The target is a C40 family peptidase from the Mycobacteriaceae, or possibly one domain of it. The site is a largely helical surface that mixes charged side chains, notably glutamates, with leucine and aromatic residues. The binder is a nanobody, numbered sequentially along its chain.

Target sequence: SQMLSGLTIPKEVTRPLSGLGNNPAAANTSSSGRVGPGSEHGREIAELALSKRGTPYVWGGGNANGPTGGGFDCSGLTQWATYQSTGIMLPRTTYDQVGVGTTVSPGAAQAGDLVFSNYKGGRPEHVGIALGDGNVVHAPQRGDVVKISPMPGNVVVKRVA

Starting nanobody: QVQLVESGGGLVQTGDSLRLSCAASGRTSDLKRMGWFRQAPGKERELVAAINLEVGFTYYADFAKGRFTISRDNAKNMLYLRMSSLKPEDTAVYYCAASPIHPGPTRSEKYDYWGQGTQVTVSS

Structure prediction before any mutation:
């Protein structure tokens, strides 16, 4: 966390810890300062994904154990973060991941929820991880890196933890 | 290839504080999660607290929230459990546990390495 540098020192300006998960006033605070409300595992999934910001997008990259080929694609990042928090093995592809978990309305998205977007032919082409604050962390596309973006419109949200 | 040795247990009074320590040695660089479990006589072993070593995220059982704090010192390979406001129902053997994988914080059967345990007894 210290490596995210001098722009923020999450310990001082942002808070705290998932250990107080059902405290409403404290639930919106995370160790990185970017993670809003969610279950303990959901918040951890989000924090794990955030720890990979700056990692290159690699088509077909990533699995439960980490980046491959130097990086992640969208569903490789989600598989990695979910497995590392929970031990739950998501399917490798975005198309199969959308079939997992409990559907949650987009307005109720919480930290760690899977956010499926860019639908073509009734199937999602992209997946990210909700931060609980209206943003997602994701591996967006070739030539880019794992980063935070606003939550897209027209999404399906799935909760696995 | 990882050895865990707990210390710091003992007999204390209700309301006291106590800090447990767990020294980890061996091939500790591959560990992903560590935690404290406890077991009272006649009861199942239960999670007290766990920490994700990669991102520092902590988990607490409901009985521990607000009273117990898990922390680590990576340079010394130490895991700590600070227990405050102790109650007789906290009486148990406390175990340090570690895993090179992420088994979920509560799943004791997924932790690969265990210490011998340290007794904590809280008297009225």
């Amino acid at each position: 966390s210290q490596m995210l540098s001098g722009l923020t020192i999450p310990k001082e300006v942002t808070r705290p810890l998932s250990g107080l998960g059902n405290n409403p006033a404290a639930a919106n605070t995370s160790s990185s300062g970017r993670v809003g409300p969610g279950s303990e595992h959901g918040r951890e999934i989000a924090e794990l994904a955030l720890s990979k910001r700056g990692t290159p997008y690699v088509w077909g990259g990533g699995n439960a154990n980490g980046p491959t080929g130097g990086g992640f694609d969208c569903s490789g990042l989600t598989q990695w973060a979910t497995y590392q928090s929970t031990g739950i093995m998501l399917p490798r592809t975005t198309y199969d991941q959308v079939g997992v978990g409990t559907t949650v309305s987009p307005g109720a998205a919480q930290a760690g929820d899977l956010v499926f977007s860019n639908y073509k032919g009734g199937r999602p082409e992209h997946v990210g991880i909700a931060l609980g604050d209206g943003n997602v962390v994701h591996a967006p596309q070739r030539g880019d890196v794992v980063k935070i973006s606003p939550m897209p419109g027209n999404v399906v949200v799935k909760r696995v933890a | 290839q990882v050895q865990l040795v707990e210390s710091g247990g003992g007999l204390v009074q209700t309301g006291d504080s106590l800090r447990l320590s767990c020294a980890a040695s061996g091939r500790t660089s591959d560990l992903k999660r560590m935690g404290w479990f406890r077991q009272a006589p006649g009861k199942e072993r239960e999670l007290v607290a766990a920490i994700n070593l990669e991102v520092g995220f902590t988990y607490y059982a409901d009985f521990a929230k607000g009273r117990f704090t898990i922390s680590r010192d990576n340079a010394k390979n130490m895991l700590y459990l600070r227990m405050s406001s102790l109650k007789p129902e906290d009486t148990a053997v406390y175990y340090c546990a570690a895993s090179p994988i992420h088994p979920g914080p509560t799943r004791s059967e997924k932790y690969d390495y265990w210490g011998q345990g340290t007794q904590v007894t809280v008297s009225s």

Every structure and every verdict on binding here comes from computation, not experiment.

In the starting model, the nanobody's CDR2 loop lies across the target's Glu40, His41, Arg43, Glu44, Leu48 and Trp80. CDR1 contributes a salt bridge to target Glu44, and CDR3 reaches target His41 and Gln84. Each trial makes one replacement in the running best, initially this design.

The first trial changes valine 55 to threonine in CDR2, where the valine rests against the target's Leu48. The variant ranks worse and has no reliable pose. Threonine is similar in shape but swaps a methyl for a hydroxyl, probably a poor partner for leucine.

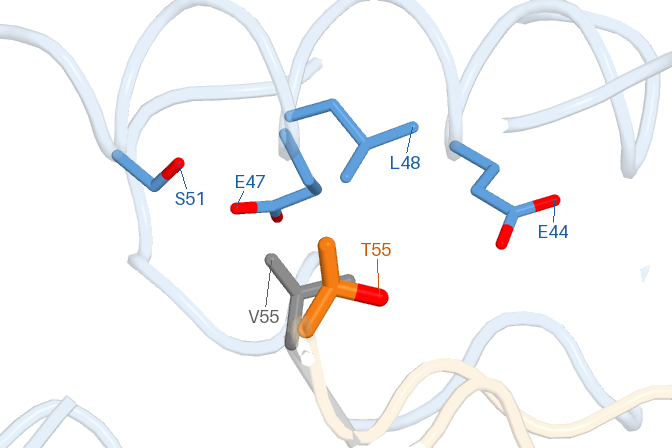
Valine 55 to threonine, overlaid on the earlier pose near target Glu47 and Leu48, with the old side chain gray, the new one orange and target residues blue. Only one of the repeated predictions is pictured each time, with dashes for its possible hydrogen bonds; the description keeps to bonds found in a majority of the models.

Next comes asparagine 52 to arginine, at a CDR2 residue that lies against the target's Glu44 and hydrogen bonds to it. This scores below the starting design, with no dependable placement. Arginine complements glutamate in charge, but may be too long for this spot.

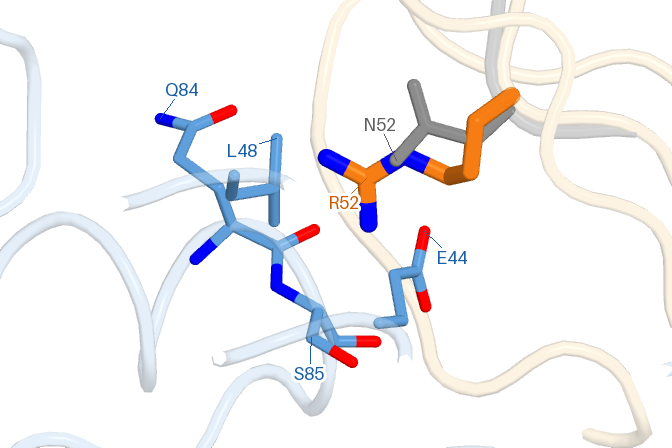
Asparagine 52 to arginine, overlaid on the earlier pose near target Glu44 and Leu48.

Phenylalanine 57 to tyrosine adds a hydroxyl to a CDR2 ring that covers the target's Glu40, Arg43 and Glu44. The variant ranks lower, and its pose is uncertain. The site may prefer a wholly nonpolar ring against the carbon stems of those side chains.

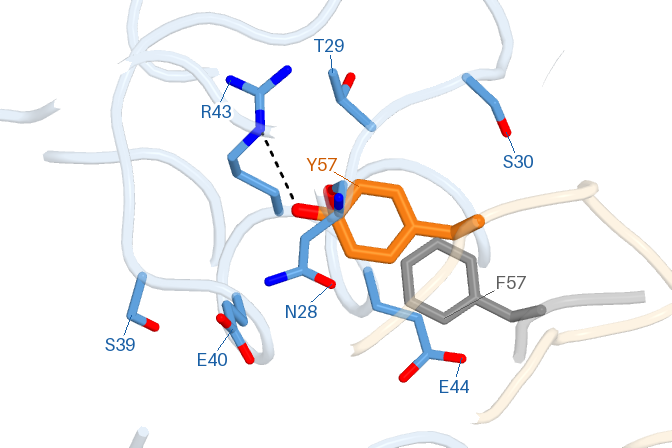
Phenylalanine 57 to tyrosine, with target Glu40, Arg43 and Glu44.

Threonine 106 to arginine alters a CDR3 residue with no consistent target contact. The modelled interface improves greatly, making this the running best. Arg106 forms a salt bridge with the target's Glu40, and in the shifted pose the binder's Val55 also meets target Glu47. The long, positive side chain probably reaches an acid that threonine could not.

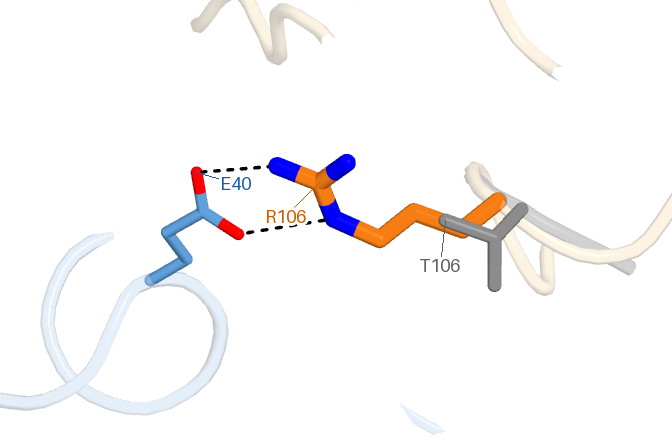
Threonine 106 to arginine beside target Glu40, with the old binder overlaid on the new pose.

With Arg106 in place, asparagine 52 to arginine is tried again, removing the amide that hydrogen bonds to the target's Glu44. It ranks far worse, without a trustworthy pose. Positive charge near a glutamate apparently helps only where the side chain fits.

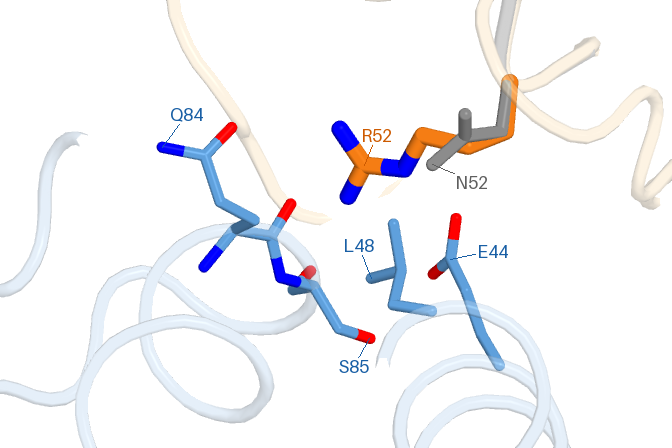
Asparagine 52 to arginine, overlaid on the earlier pose near target Glu44 and Gln84.

Phenylalanine 57 to aspartate replaces the ring lying over the target's Glu40, Arg43 and Glu44. It comes out far behind in the prediction, with no settled pose. Aspartate offers little packing surface, and the neighbouring glutamates may repel it.

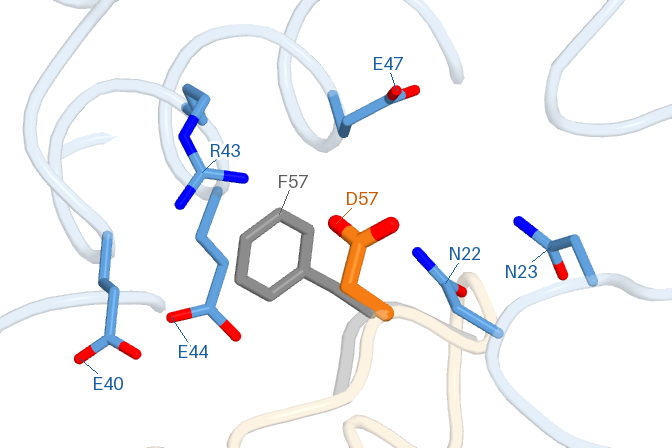
Phenylalanine 57 to aspartate, overlaid on the earlier pose near target Glu40, Arg43 and Glu44.

Glutamate 54 to isoleucine changes a CDR2 residue that forms a salt bridge with the target's Lys52 and leans on its Trp80. The variant scores far below the running best. The pose shifts, Ile54 meets target Leu48, and the binder's Phe57 picks up target Glu47. That packing seemingly cannot repay the lost charge pair and tryptophan contact.

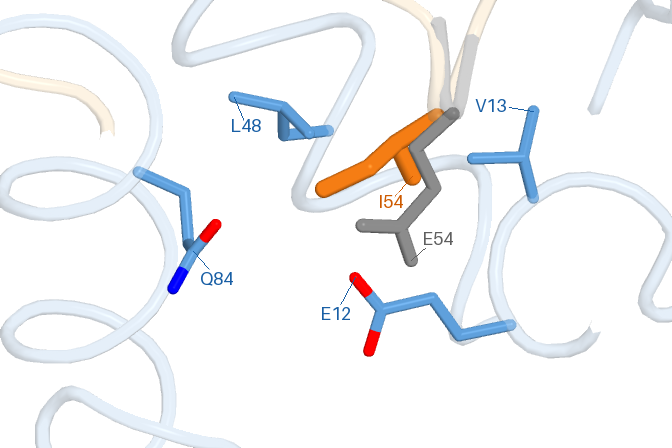
Glutamate 54 to isoleucine near target Leu48 and Gln84, with the old binder overlaid on the new pose.

In CDR3, histidine 102 to proline replaces a side chain that now touches and hydrogen bonds to the target's Tyr83. This ranks better and is carried forward. The nanobody adopts a different pose, with Pro102 against target Gln84. Proline restricts the backbone and may hold the loop in a useful shape, though the contacts alone do not explain the gain.

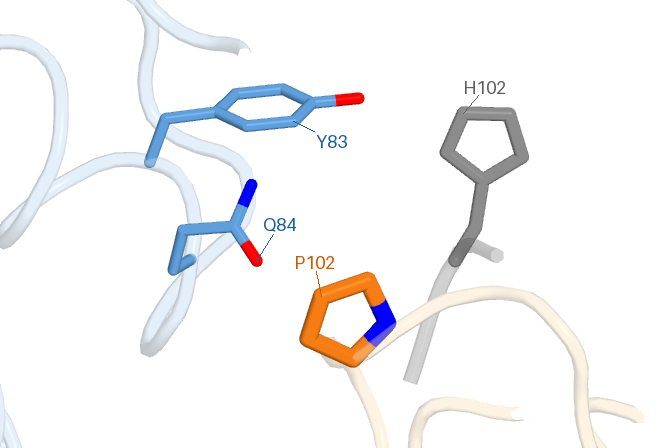
Histidine 102 to proline near target Tyr83 and Gln84, with the old binder overlaid on the new pose.

Glycine 56 to serine involves a CDR2 position that makes no lasting contact with the target. The variant ranks higher and becomes the running best. The pose shifts, but serine makes no lasting contact either. Reduced loop flexibility is one possible explanation.

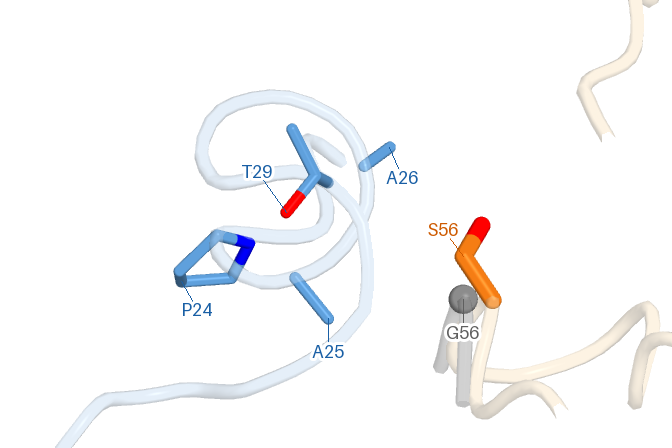
Glycine 56 to serine, near target Pro24, Ala25, Ala26 and Thr29.

Serine 29 to phenylalanine puts a large ring at a CDR1 position that also lacks a regular partner on the target. The modelled interface deteriorates. Phe29 finds no partner, and as the pose shifts, the binder's Pro103 gains target Thr86 while its Glu54 loses target Trp80. Any effect of the ring is probably indirect.

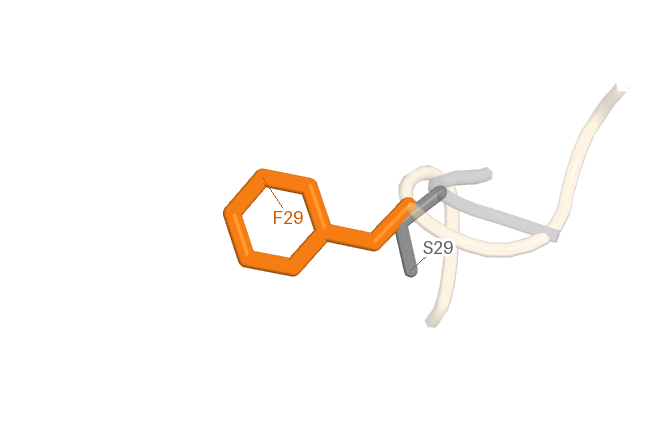
Serine 29 to phenylalanine, with no target residue near enough to draw.

Glutamate 54 to isoleucine returns, with the glutamate now touching the target's Leu48 and Trp80 and pairing with its Lys52. It ranks lower than the running best. Ile54 contacts target Leu48 and Gln84, and the binder's Pro103 reaches target Thr86. However, the shifted pose separates binder Pro102 from target Tyr83 and breaks the hydrogen bond from binder Arg33 to the backbone of target Ser85. The glutamate's salt bridge may help hold the whole nanobody in position.

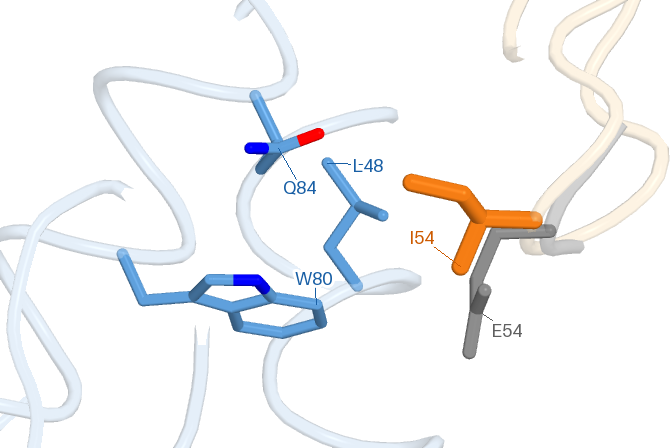
Glutamate 54 to isoleucine near target Leu48, Trp80 and Gln84, with the old binder overlaid on the new pose.

Valine 55 to threonine is also revisited, now that the valine sits against both Glu47 and Leu48 of the target. The variant ranks far worse and cannot be placed with confidence. As before, a hydroxyl seems ill suited to this nonpolar contact.

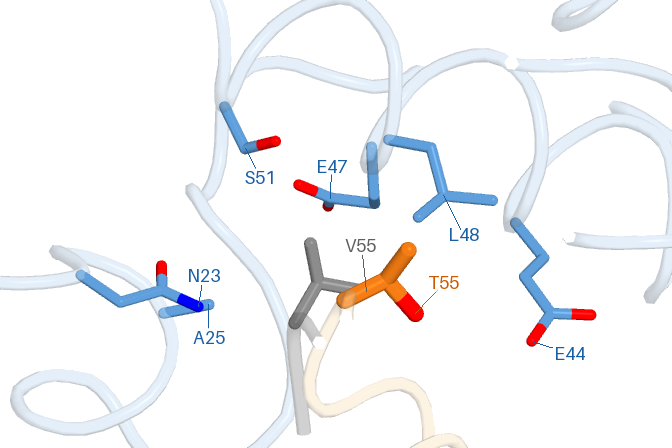
Valine 55 to threonine, overlaid on the earlier pose near target Glu47, Leu48 and Ser51.

Proline 105 to lysine changes the CDR3 residue resting on the target's His41. It scores far below the running best. Lys105 holds no contact and the pose shifts, costing binder Arg33, Phe57 and Tyr59 their respective contacts with target Ser85, Glu40 and His41. Proline probably supplies both a compact packing surface and a firm loop shape.

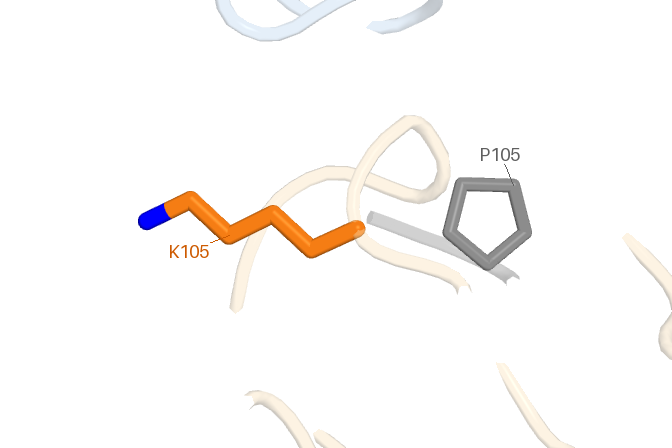
Proline 105 to lysine, with the old binder overlaid on the new pose and no target residue near enough to draw.

Tyrosine 59 to histidine shrinks a CDR2 ring that lies against the target's Glu40 and Glu44 and hydrogen bonds to its His41 and Glu44. This comes out behind in the prediction. His59 hydrogen bonds to both glutamates and still packs against Glu40, while binder Thr58 gains a hydrogen bond to the backbone of target Asn28. Yet in the shifted pose, binder Arg33 loses target Ser85, binder Glu54 loses target Trp80, and binder Asn52 no longer packs against target Glu44. Tyrosine's longer reach may keep these neighbours seated.

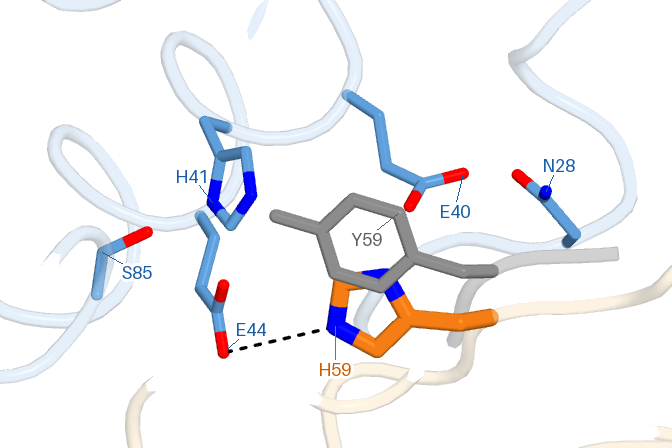
Tyrosine 59 to histidine, with target Asn28, Glu40, His41, Glu44 and Ser85.

Arginine 33 to threonine removes the CDR1 side chain that pairs with the target's Glu44 and hydrogen bonds to the backbone of its Ser85. The modelled interface deteriorates sharply. The pose shifts and Thr33 keeps neither contact, presumably because it is short and uncharged.

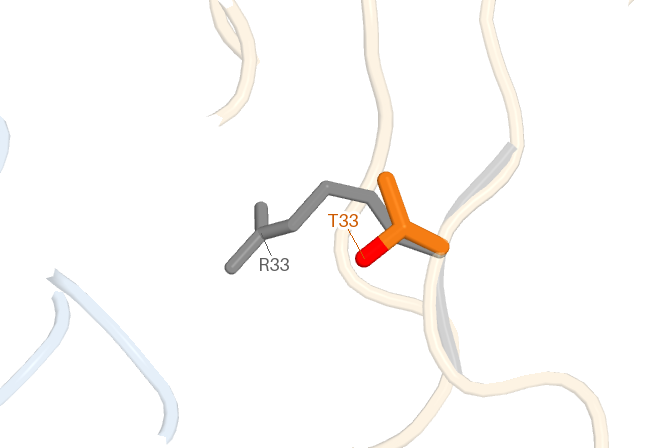
Arginine 33 to threonine, with the old binder overlaid on the new pose and no target residue near enough to draw.

Phenylalanine 57 to lysine places a positive charge where the ring covers the target's Glu40, Arg43 and Glu44. It ranks far lower and yields no reliable pose. Taken with tyrosine and aspartate, this suggests that a flat, nonpolar side chain matters more here than charge of either sign.

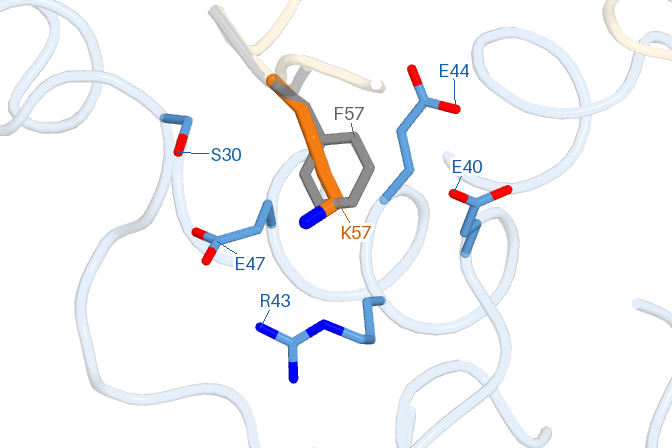
Phenylalanine 57 to lysine, overlaid on the earlier pose near target Glu40, Arg43 and Glu44.

The best design overall carries threonine 106 to arginine, histidine 102 to proline and glycine 56 to serine. It ranks far better than the start, and its interface is predicted with confidence.

Final nanobody: QVQLVESGGGLVQTGDSLRLSCAASGRTSDLKRMGWFRQAPGKERELVAAINLEVSFTYYADFAKGRFTISRDNAKNMLYLRMSSLKPEDTAVYYCAASPIPPGPRRSEKYDYWGQGTQVTVSS

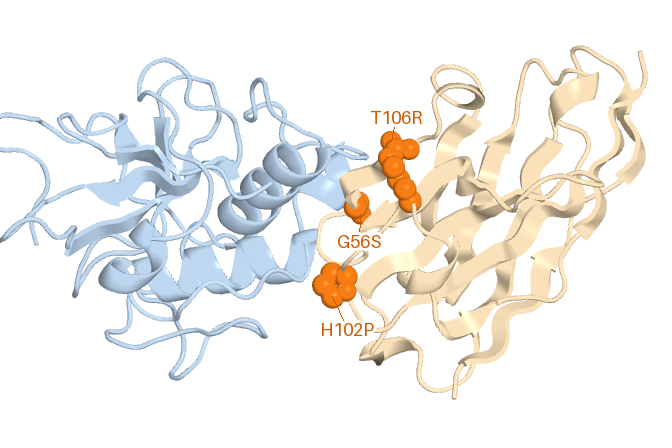
The final complex, with the target pale blue, the nanobody pale orange and the side chains that differ from the start as orange spheres.

For this target, the predictions favor a binder organized around its glutamates. Target Glu44 takes a salt bridge from binder Arg33 and hydrogen bonds from binder Asn52 and Tyr59, while target Glu40 pairs with binder Arg106. An acidic residue at binder position 54 complements target Lys52. Between these polar contacts, the models prefer nonpolar packing: binder Val55 against target Glu47 and Leu48, and binder Phe57 across target Glu40, Arg43 and Glu44. In CDR3, they favor prolines at 102 and 105, meeting target Tyr83, Gln84 and His41. Serine at binder position 56 is preferred to glycine despite lacking a direct partner.

The predictions disfavor polar substitutes at binder positions 55 and 57, shorter side chains at 33 and 59, isoleucine at 54 and a bulky ring at 29. They also argue against adding positive charge simply because the site is rich in glutamate: it helps at 106, but ranks worse at 52, 57 and 105, where it displaces an existing contact.